# Substitutions in a minibinder against a Bacteroidota clan AA aspartic protease

Target sequence: MNPVQSTADFLTSRGYVAIPVRQNIAGHLLVGATLNDVEGVYILDSGAGRTVIDATRLDLLKLKLNHEEAEATGGGFGGHGVENVPFYGNTLKLGSFTLEDLPVAVMPLSTAWESLAQVGAYEELYGIIGVDVLKAGSALVDFDSMTLYLKQP

Starting binder: MRYKLKFFSEDEAEDFIEFLIKEFPDYKIIYRKRYSDDPINNKYYIEFYEKKDGDKDVEQVEIIIEN

A model of the two together, with the target as the first chain:
């Protein structure tokens, strides 16, 4: 058995699911994911400590927002207490791997998308999946098969 | 051929090394632990490839610690 097949067999026997990834011309790993039943494409970025959703796509994503709690704190949007408050109640799926109640940050990513466009790597992206998801799923990336492996916690 | 895996869990990376030792004893394994200031960002890389005839006396697992 070759190493690629042996790796897949080992991980499958340990409860991992295989999720295809691809690499764009800028070198980013991209993955299909579903947030609250809305399919989209995301960058995998192990340098992002928290998963980030593009604020310019909120109307497309059915994102669960807890604005009432943020407004009631008296700090409001633009105050020191709101900008770092994660949004709760969202469900992220990658293949059969599922994280319910995933806390996500929301911020405009238009500058990042414009930078991709400048190097010919633009595509419609909905956010960045960060190390919070990768650690929750005990993640592994196999660069020979371009596969992300995630184990349901 | 040289194979490359990137893990975000030390325990899972080390379990995989034990699997490689058992099932691929003729492969050299290079295990890189890359630590960062925030431990949530630690990364674990495993590269492995078939040893050449001249390399049969070399230790199978080489561990490299980086910051």
């Amino acid at each position: 058995m070759n190493p690629v097949q042996s790796t897949a067999d080992f991980l499958t026997s340990r409860g991992y699911v295989a999720i295809p990834v691809r690499q764009n011309i800028a070198g980013h790993l991209l993955v299909g994911a579903t947030l609250n039943d809305v399919e989209g494409v995301y960058i995998l970025d192990s340098g992002a400590g928290r998963t980030v959703i593009d604020a310019t796509r909120l109307d497309l994503l059915k994102l669960k927002l807890n604005h009432e709690e943020a407004e009631a704190t008296g700090g409001g949007f633009g105050g020191h207490g709101v900008e770092n408050v994660p949004f709760y109640g969202n469900t992220l799926k990658l293949g059969s791997f599922t994280l319910e109640d995933l806390p996500v940050a929301v911020m405009p990513l238009s500058t990042a998308w414009e930078s991709l466009a400048q190097v010919g790597a633009y595509e419609e992206l909905y956010g960045i999946i960060g190390v919070d998801v990768l650690k929750a799923g005990s993640a592994l990336v196999d660069f020979d098969s371009m596969t992300l492996y995630l184990k349901q916690p | 051929m040289r194979y490359k895996l990137k893990f975000f869990s030390e325990d899972e990376a080390e379990d995989f090394i034990e699997f490689l030792i058992k099932e691929f004893p003729d492969y050299k394994i290079i295990y890189r632990k890359r630590y960062s200031d925030d431990p949530i960002n630690n990364k674990y890389y495993i590269e492995f490839y078939e040893k050449k005839d001249g390399d049969k006396d070399v230790e199978q697992v080489e561990i490299i610690i980086e910051n």

All structures and effects on binding described here were computed, not measured in experiments.

## Glutamine in place of Phe24

The starting binder served as the first reference, the best design so far. Its loop residue Phe24 rested against the target's Pro3 and Ser6. With glutamine there, the binder was predicted to stick less well than the reference. No reliable pose emerged, but a polar amide probably covered proline's nonpolar ring poorly.

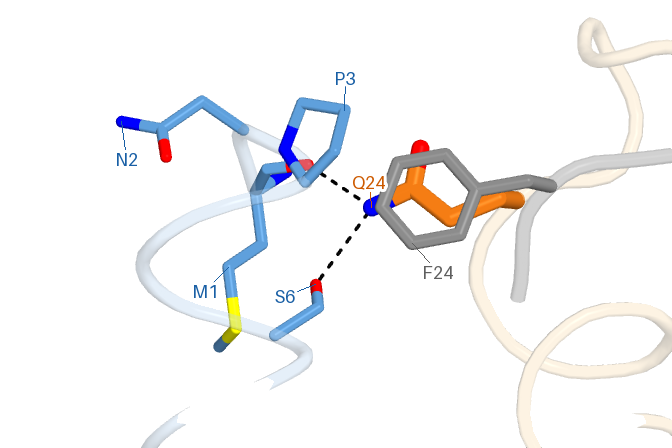
Glutamine (orange) in place of Phe24 (gray), near the target's Pro3 and Ser6 (blue). Only one of the repeated predictions is pictured each time, with dashes for its possible hydrogen bonds; only those that persist from model to model count as bonds in the text.

## Tryptophan in place of Glu12

Glu12, in the binder's first helix, hydrogen-bonded to the target's Tyr16, touched Ser138 and formed a salt bridge with Lys151. When tryptophan was introduced, predicted binding fell sharply. The pose was uncertain; a bulky, uncharged ring may have suited this polar patch badly.

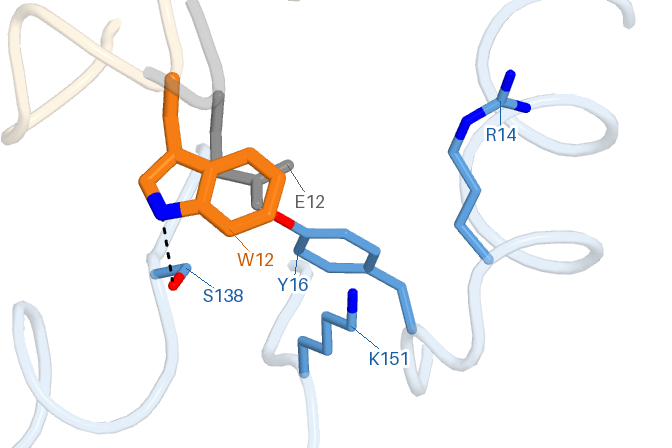
Tryptophan in place of Glu12, with the target's Arg14, Tyr16, Ser138 and Lys151.

## Glutamine in place of Phe8

The binder's loop residue Phe8 lay against the target's Ser46, Leu134 and Ala139, and shared a backbone hydrogen bond with Ala139. With glutamine, modelled binding deteriorated greatly. The binder could not be placed reliably, perhaps because this largely nonpolar site needed a hydrophobic occupant.

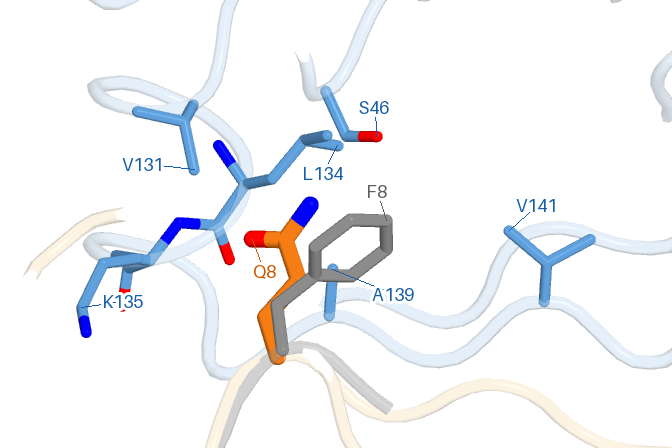
Glutamine in place of Phe8, overlaid on the earlier pose near the target's Ser46, Leu134 and Ala139.

## Leucine in place of Phe48

Phe48, on the binder's third strand, only grazed the target's Pro3. With leucine, the predicted interaction suffered badly and the pose was unresolved. So slight a contact hardly explained the loss; the ring may also have supported the binder's fold.

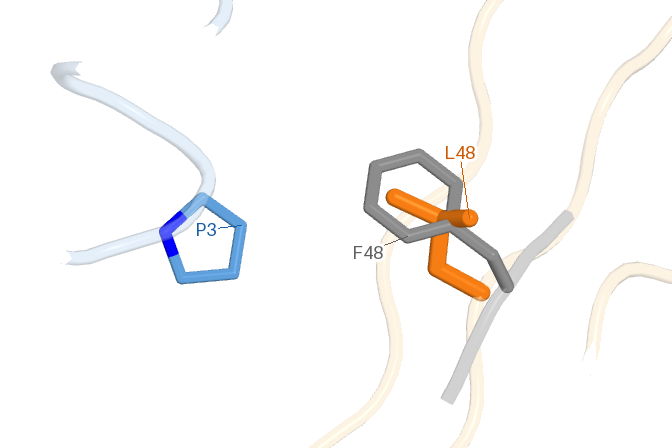
Leucine in place of Phe48, overlaid on the earlier pose beside the target's Pro3.

## Tryptophan in place of Phe48

This substitution enlarged the same binder ring at the fringe of the target's Pro3. The calculation placed the design far below the reference, without a trustworthy pose. Since smaller and larger residues both lost ground, the position probably required a close steric fit.

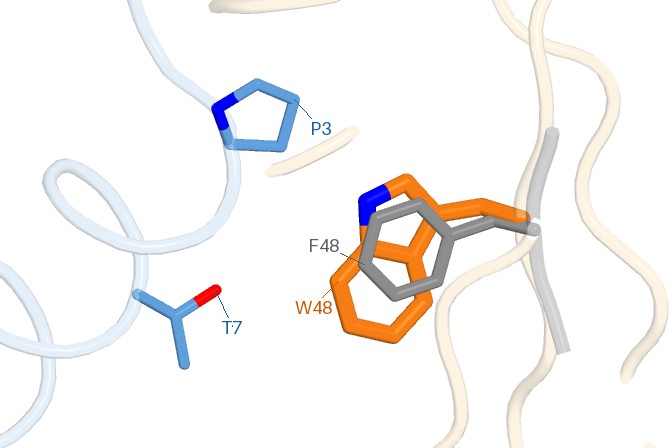
Tryptophan in place of Phe48, with the target's Pro3 and Thr7.

## Methionine in place of Leu5

Leu5, on the binder's first strand, contacted the target's strand residues Leu140 and Asp142. The computed effect of methionine was strongly unfavorable, and no dependable complex was found. Methionine is also hydrophobic, so leucine's branched shape may have been what mattered.

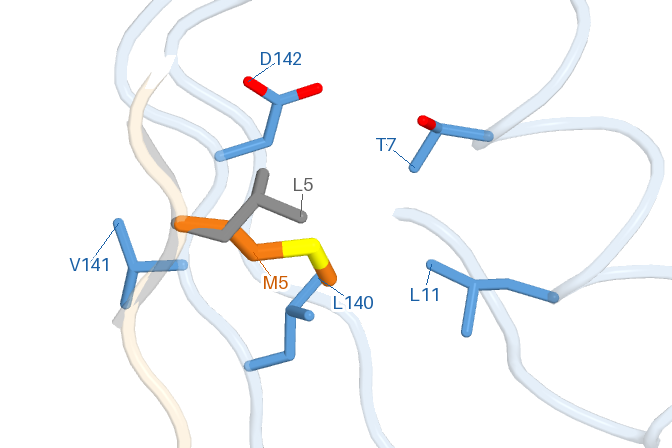
Methionine in place of Leu5, overlaid on the earlier pose near the target's Leu140 and Asp142.

## Methionine in place of Phe8

Here a flexible, nonpolar chain replaced the binder ring seated among the target's Ser46, Leu134 and Ala139. The design was predicted to hold the target far more weakly than the reference. Its pose was uncertain, but together with glutamine it suggested that the site preferred a broad, rigid ring.

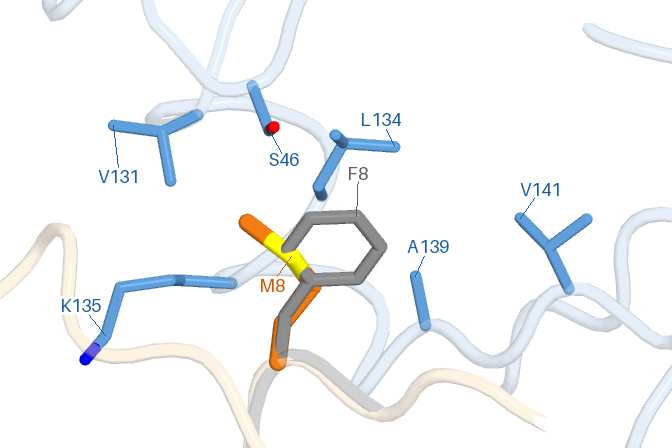
Methionine in place of Phe8, overlaid on the earlier pose near the target's Ser46, Leu134 and Ala139.

## Leucine in place of Phe19

Phe19, in the binder's first helix, leaned on Ser6 and Phe10 of a target helix. With leucine, expected binding went down. No firm pose was obtained, though the loss of aromatic contact with Phe10 was a plausible cause.

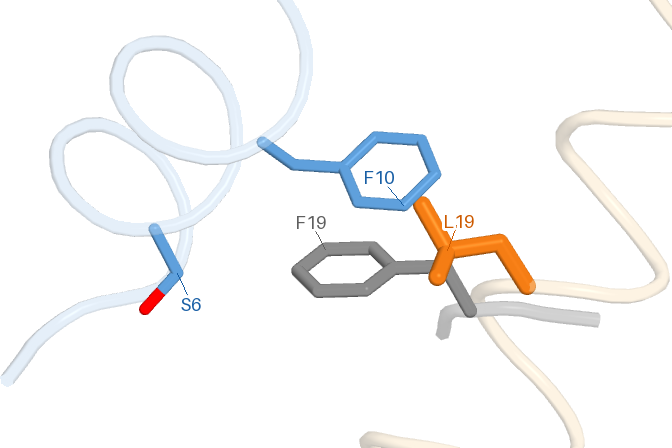
Leucine in place of Phe19, with the target's Ser6 and Phe10.

## Tyrosine in place of Glu12

This design changed the binder glutamate that met the target's Tyr16, Ser138 and Lys151. Predicted binding deteriorated steeply, and the binder's placement was unclear. Tyrosine can hydrogen-bond, but like tryptophan it probably brought too much rigid, uncharged bulk to the patch.

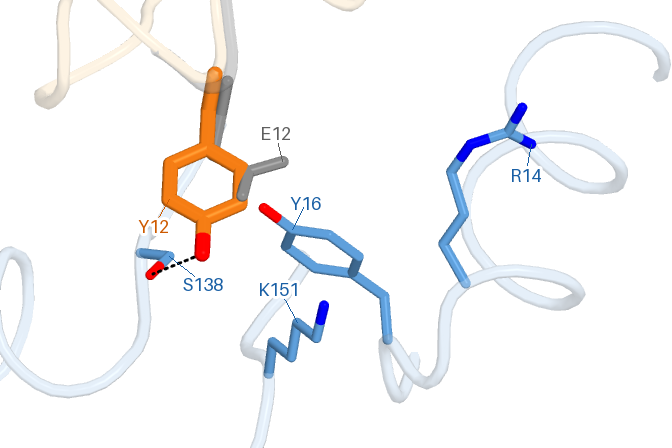
Tyrosine in place of Glu12, with the target's Arg14, Tyr16, Ser138 and Lys151.

## Proline in place of Leu5

The binder's Leu5 touched the target's Leu140 and Asp142, and its neighbors made backbone hydrogen bonds to the target. With proline, the modelled interaction suffered, leaving no convincing pose. Proline lacks an amide hydrogen and restricts the backbone, so it may have distorted the strand as well as removing leucine's contacts.

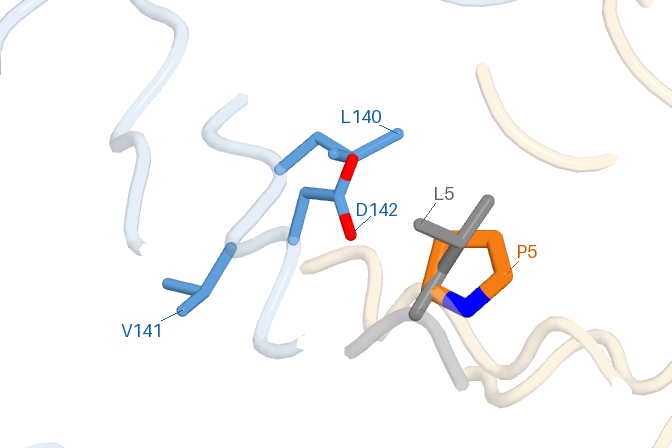
Proline in place of Leu5, with the target's Leu140, Val141 and Asp142.

## Leucine in place of Asp15

Asp15, in the binder's first helix, formed a salt bridge with the target's Arg14. The prediction put the leucine design far below the reference. The pose was undetermined, but losing the charge that complemented Arg14 was the likely reason.

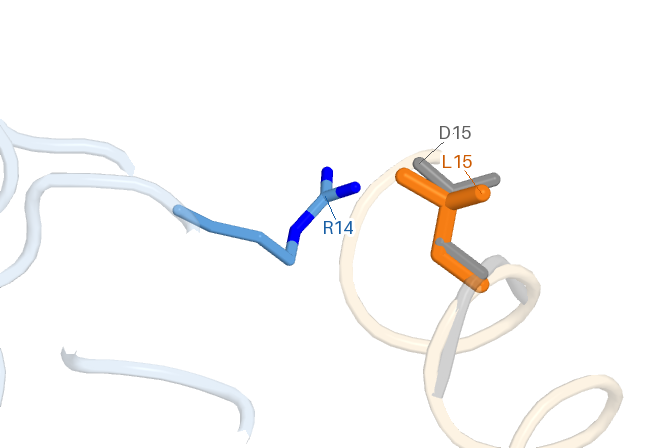
Leucine in place of Asp15, overlaid on the earlier pose beside the target's Arg14.

## Phenylalanine in place of Tyr27

Tyr27, on the binder's second strand, sat against the target's Pro3. The computed effect of phenylalanine was strongly favorable, and this design became the reference. The ring still met Pro3, so that contact alone did not explain the gain. Removing the hydroxyl may have avoided burying a polar group in nonpolar surroundings.

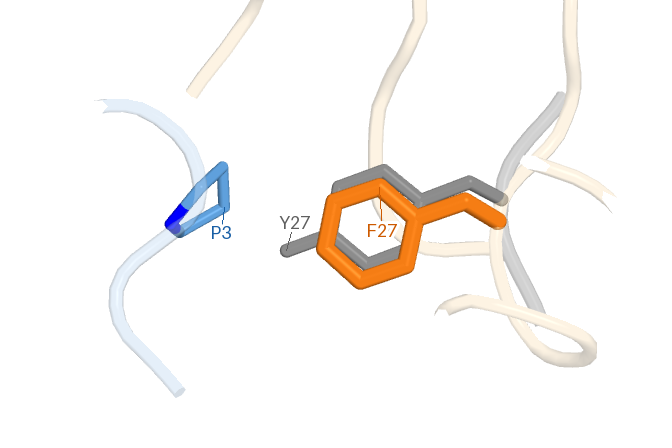
Phenylalanine in place of Tyr27, beside the target's Pro3.

## Glutamine in place of Phe27

The binder's newly installed Phe27 faced the target's Pro3. With glutamine, the binder was predicted to stick far less well than the reference, and had no reliable pose. The residues compared here suggested that Pro3 was best served by a wholly nonpolar ring.

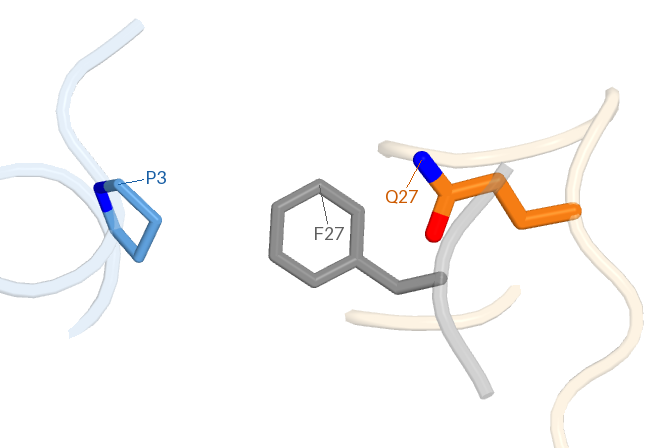
Glutamine in place of Phe27, overlaid on the earlier pose beside the target's Pro3.

## Leucine in place of Phe48, alongside Phe27

In the current reference, the binder's Phe48 made fuller contact with the target's Pro3. When leucine was introduced, predicted binding dropped sharply. The pose was again uncertain, and Phe27 apparently could not compensate for the missing ring.

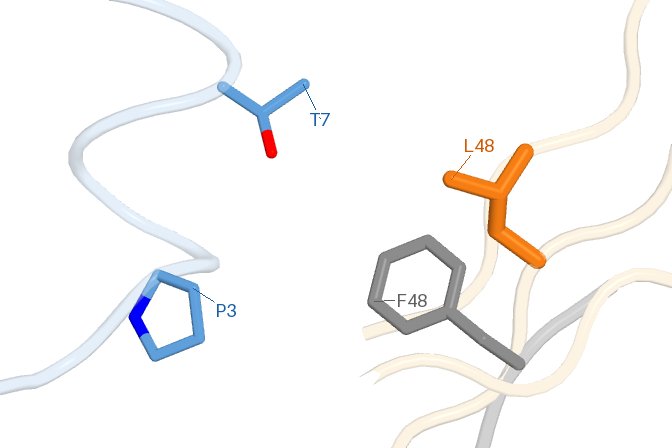
Leucine in place of Phe48, with the target's Pro3 and Thr7.

## Leucine in place of Phe19, alongside Phe27

The binder's Phe19 still covered the target's Ser6 and Phe10. With leucine, modelled binding deteriorated greatly relative to the reference, and no secure pose was found. The loss in both backgrounds suggested that this helix surface needed more than a smaller aliphatic chain.

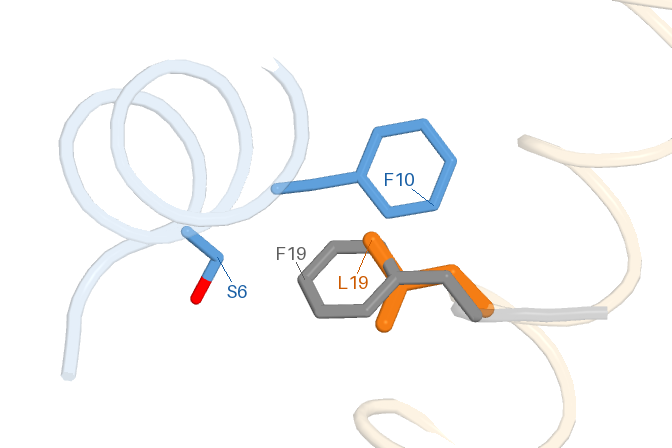
Leucine in place of Phe19, with the target's Ser6 and Phe10.

## Arginine in place of Glu12

The binder's Glu12 now touched and hydrogen-bonded to the target's Tyr16, and bridged to Lys151. With arginine, the predicted interaction was essentially unaffected, and the reference was kept.

The pose shifted, however. Arg12 lay against the target's Lys135 and Ser138 and hydrogen-bonded to the Lys135 backbone. The binder's Tyr3 left the target's Pro3, Val4 and Asp144 for Thr7 and a hydrogen bond to the Gln5 backbone, while the binder's Met1 reached the target's Ser6. Unlike the aromatics, flexible arginine apparently found other partners to offset the lost salt bridge.

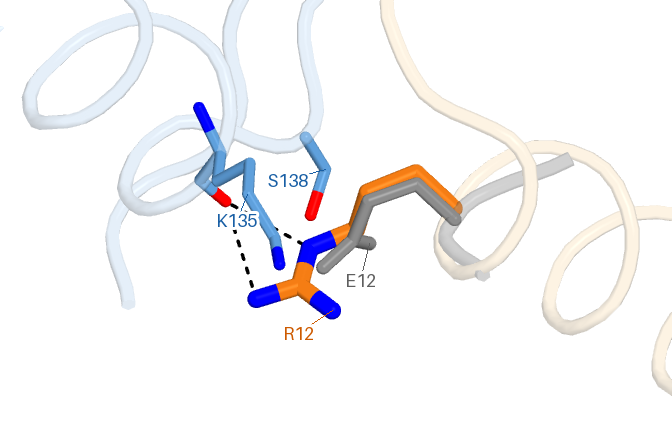
Arginine in place of Glu12, near the target's Lys135 and Ser138, with the old binder overlaid on the new pose.

## Leucine in place of Lys6

Lys6, on the binder's first strand, hydrogen-bonded to the target's Ser46, paired with the Val141 backbone and lay against Phe143. The calculation placed the leucine design above the reference, and it became the new reference. Leu6 gave up the Ser46 bond but kept the other contacts. A nonpolar chain probably suited Phe143 better than a charged one.

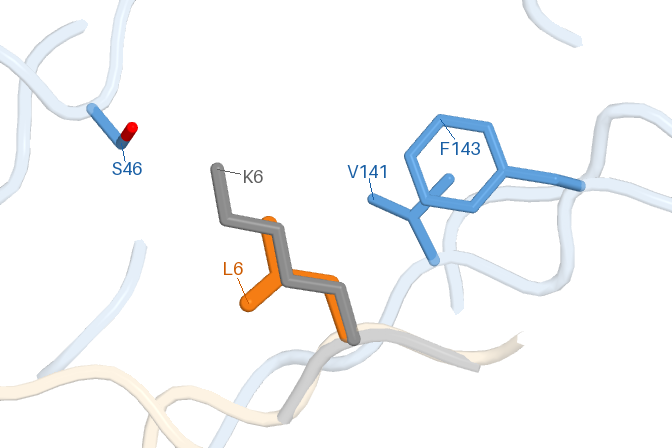
Leucine in place of Lys6, with the target's Ser46, Val141 and Phe143.

## Valine in place of Leu5

In this reference, the binder's Leu5 touched the target's Asp142. The computed effect of valine was strongly unfavorable. Val5 contacted both Leu140 and Asp142 of the target, but the binder's Phe48 lost touch with the target's Pro3. As with methionine and proline, departing from leucine's shape may have disturbed the surrounding packing.

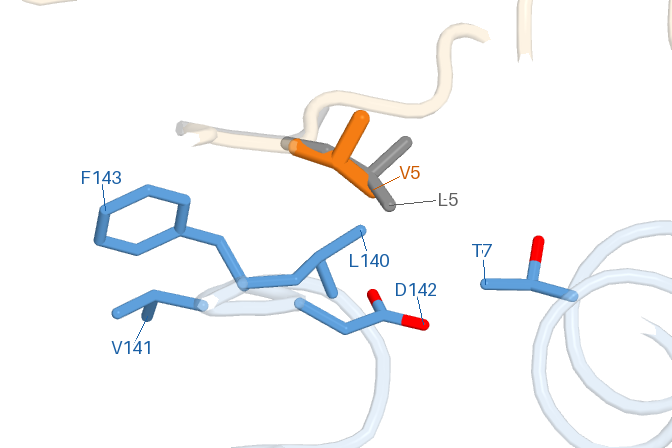
Valine in place of Leu5, with the target's Leu140 and Asp142.

## Leucine in place of Phe7

Phe7, on the binder's first strand, rested on the target's Leu140. With leucine, the binder was predicted to stick about as well as the reference, which was retained. Leu7 kept the Leu140 contact, suggesting that either hydrophobic residue sufficed. The binder's Leu5 also reached Leu140 and its Phe8 gained the target's Val131 and Lys135, while its Ser9 left the target's Ser138.

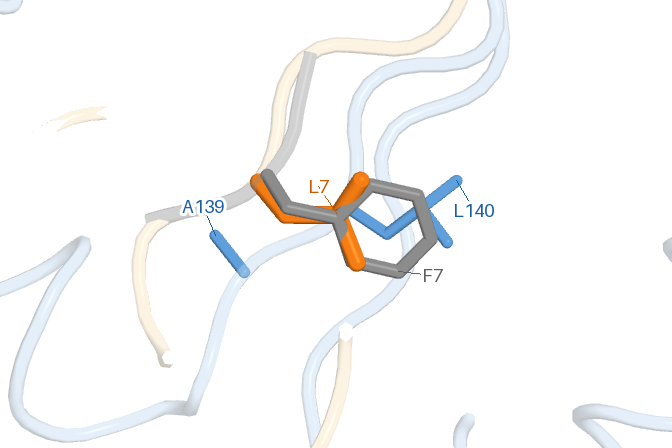
Leucine in place of Phe7, with the target's Ala139 and Leu140.

## What the target wants from a binder

The best design carried phenylalanine in place of Tyr27 and leucine in place of Lys6. It was predicted to bind far better than the starting binder, with a confidently modelled interface.

Final binder: MRYKLLFFSEDEAEDFIEFLIKEFPDFKIIYRKRYSDDPINNKYYIEFYEKKDGDKDVEQVEIIIEN

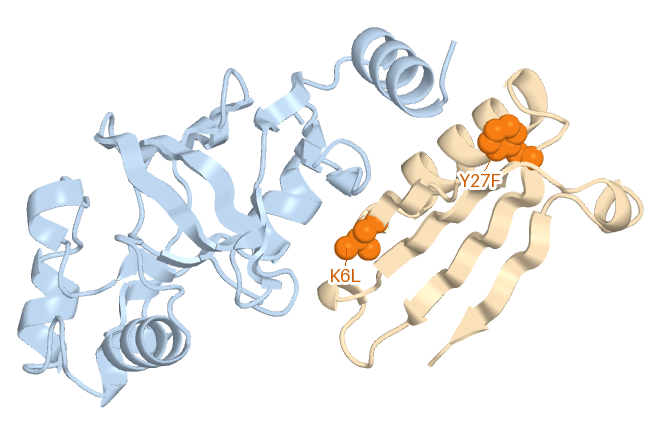
The final complex, with the target pale blue, the binder pale orange and the substituted side chains as orange spheres.

The predictions favored a binder whose first strand and following loop paired with the target's backbone at Ala139, Val141 and Phe143. Along that strand they preferred leucine at positions 5 and 6, and accepted phenylalanine or leucine at 7. They favored phenylalanine at binder position 8, against the target's Leu134 and Ala139; at 19, against Ser6 and Phe10; and at 24, 27 and 48, around Pro3.

At the polar edge, they favored the binder's Asp15 opposite the target's Arg14, and a flexible charged residue at binder position 12: glutamate, or arginine with a shifted pose. They disfavored aromatic bulk at 12, leucine at 15, polar groups near the target's Pro3, and the changes of shape tried at binder positions 5, 8, 19 and 48, even when the replacement was hydrophobic.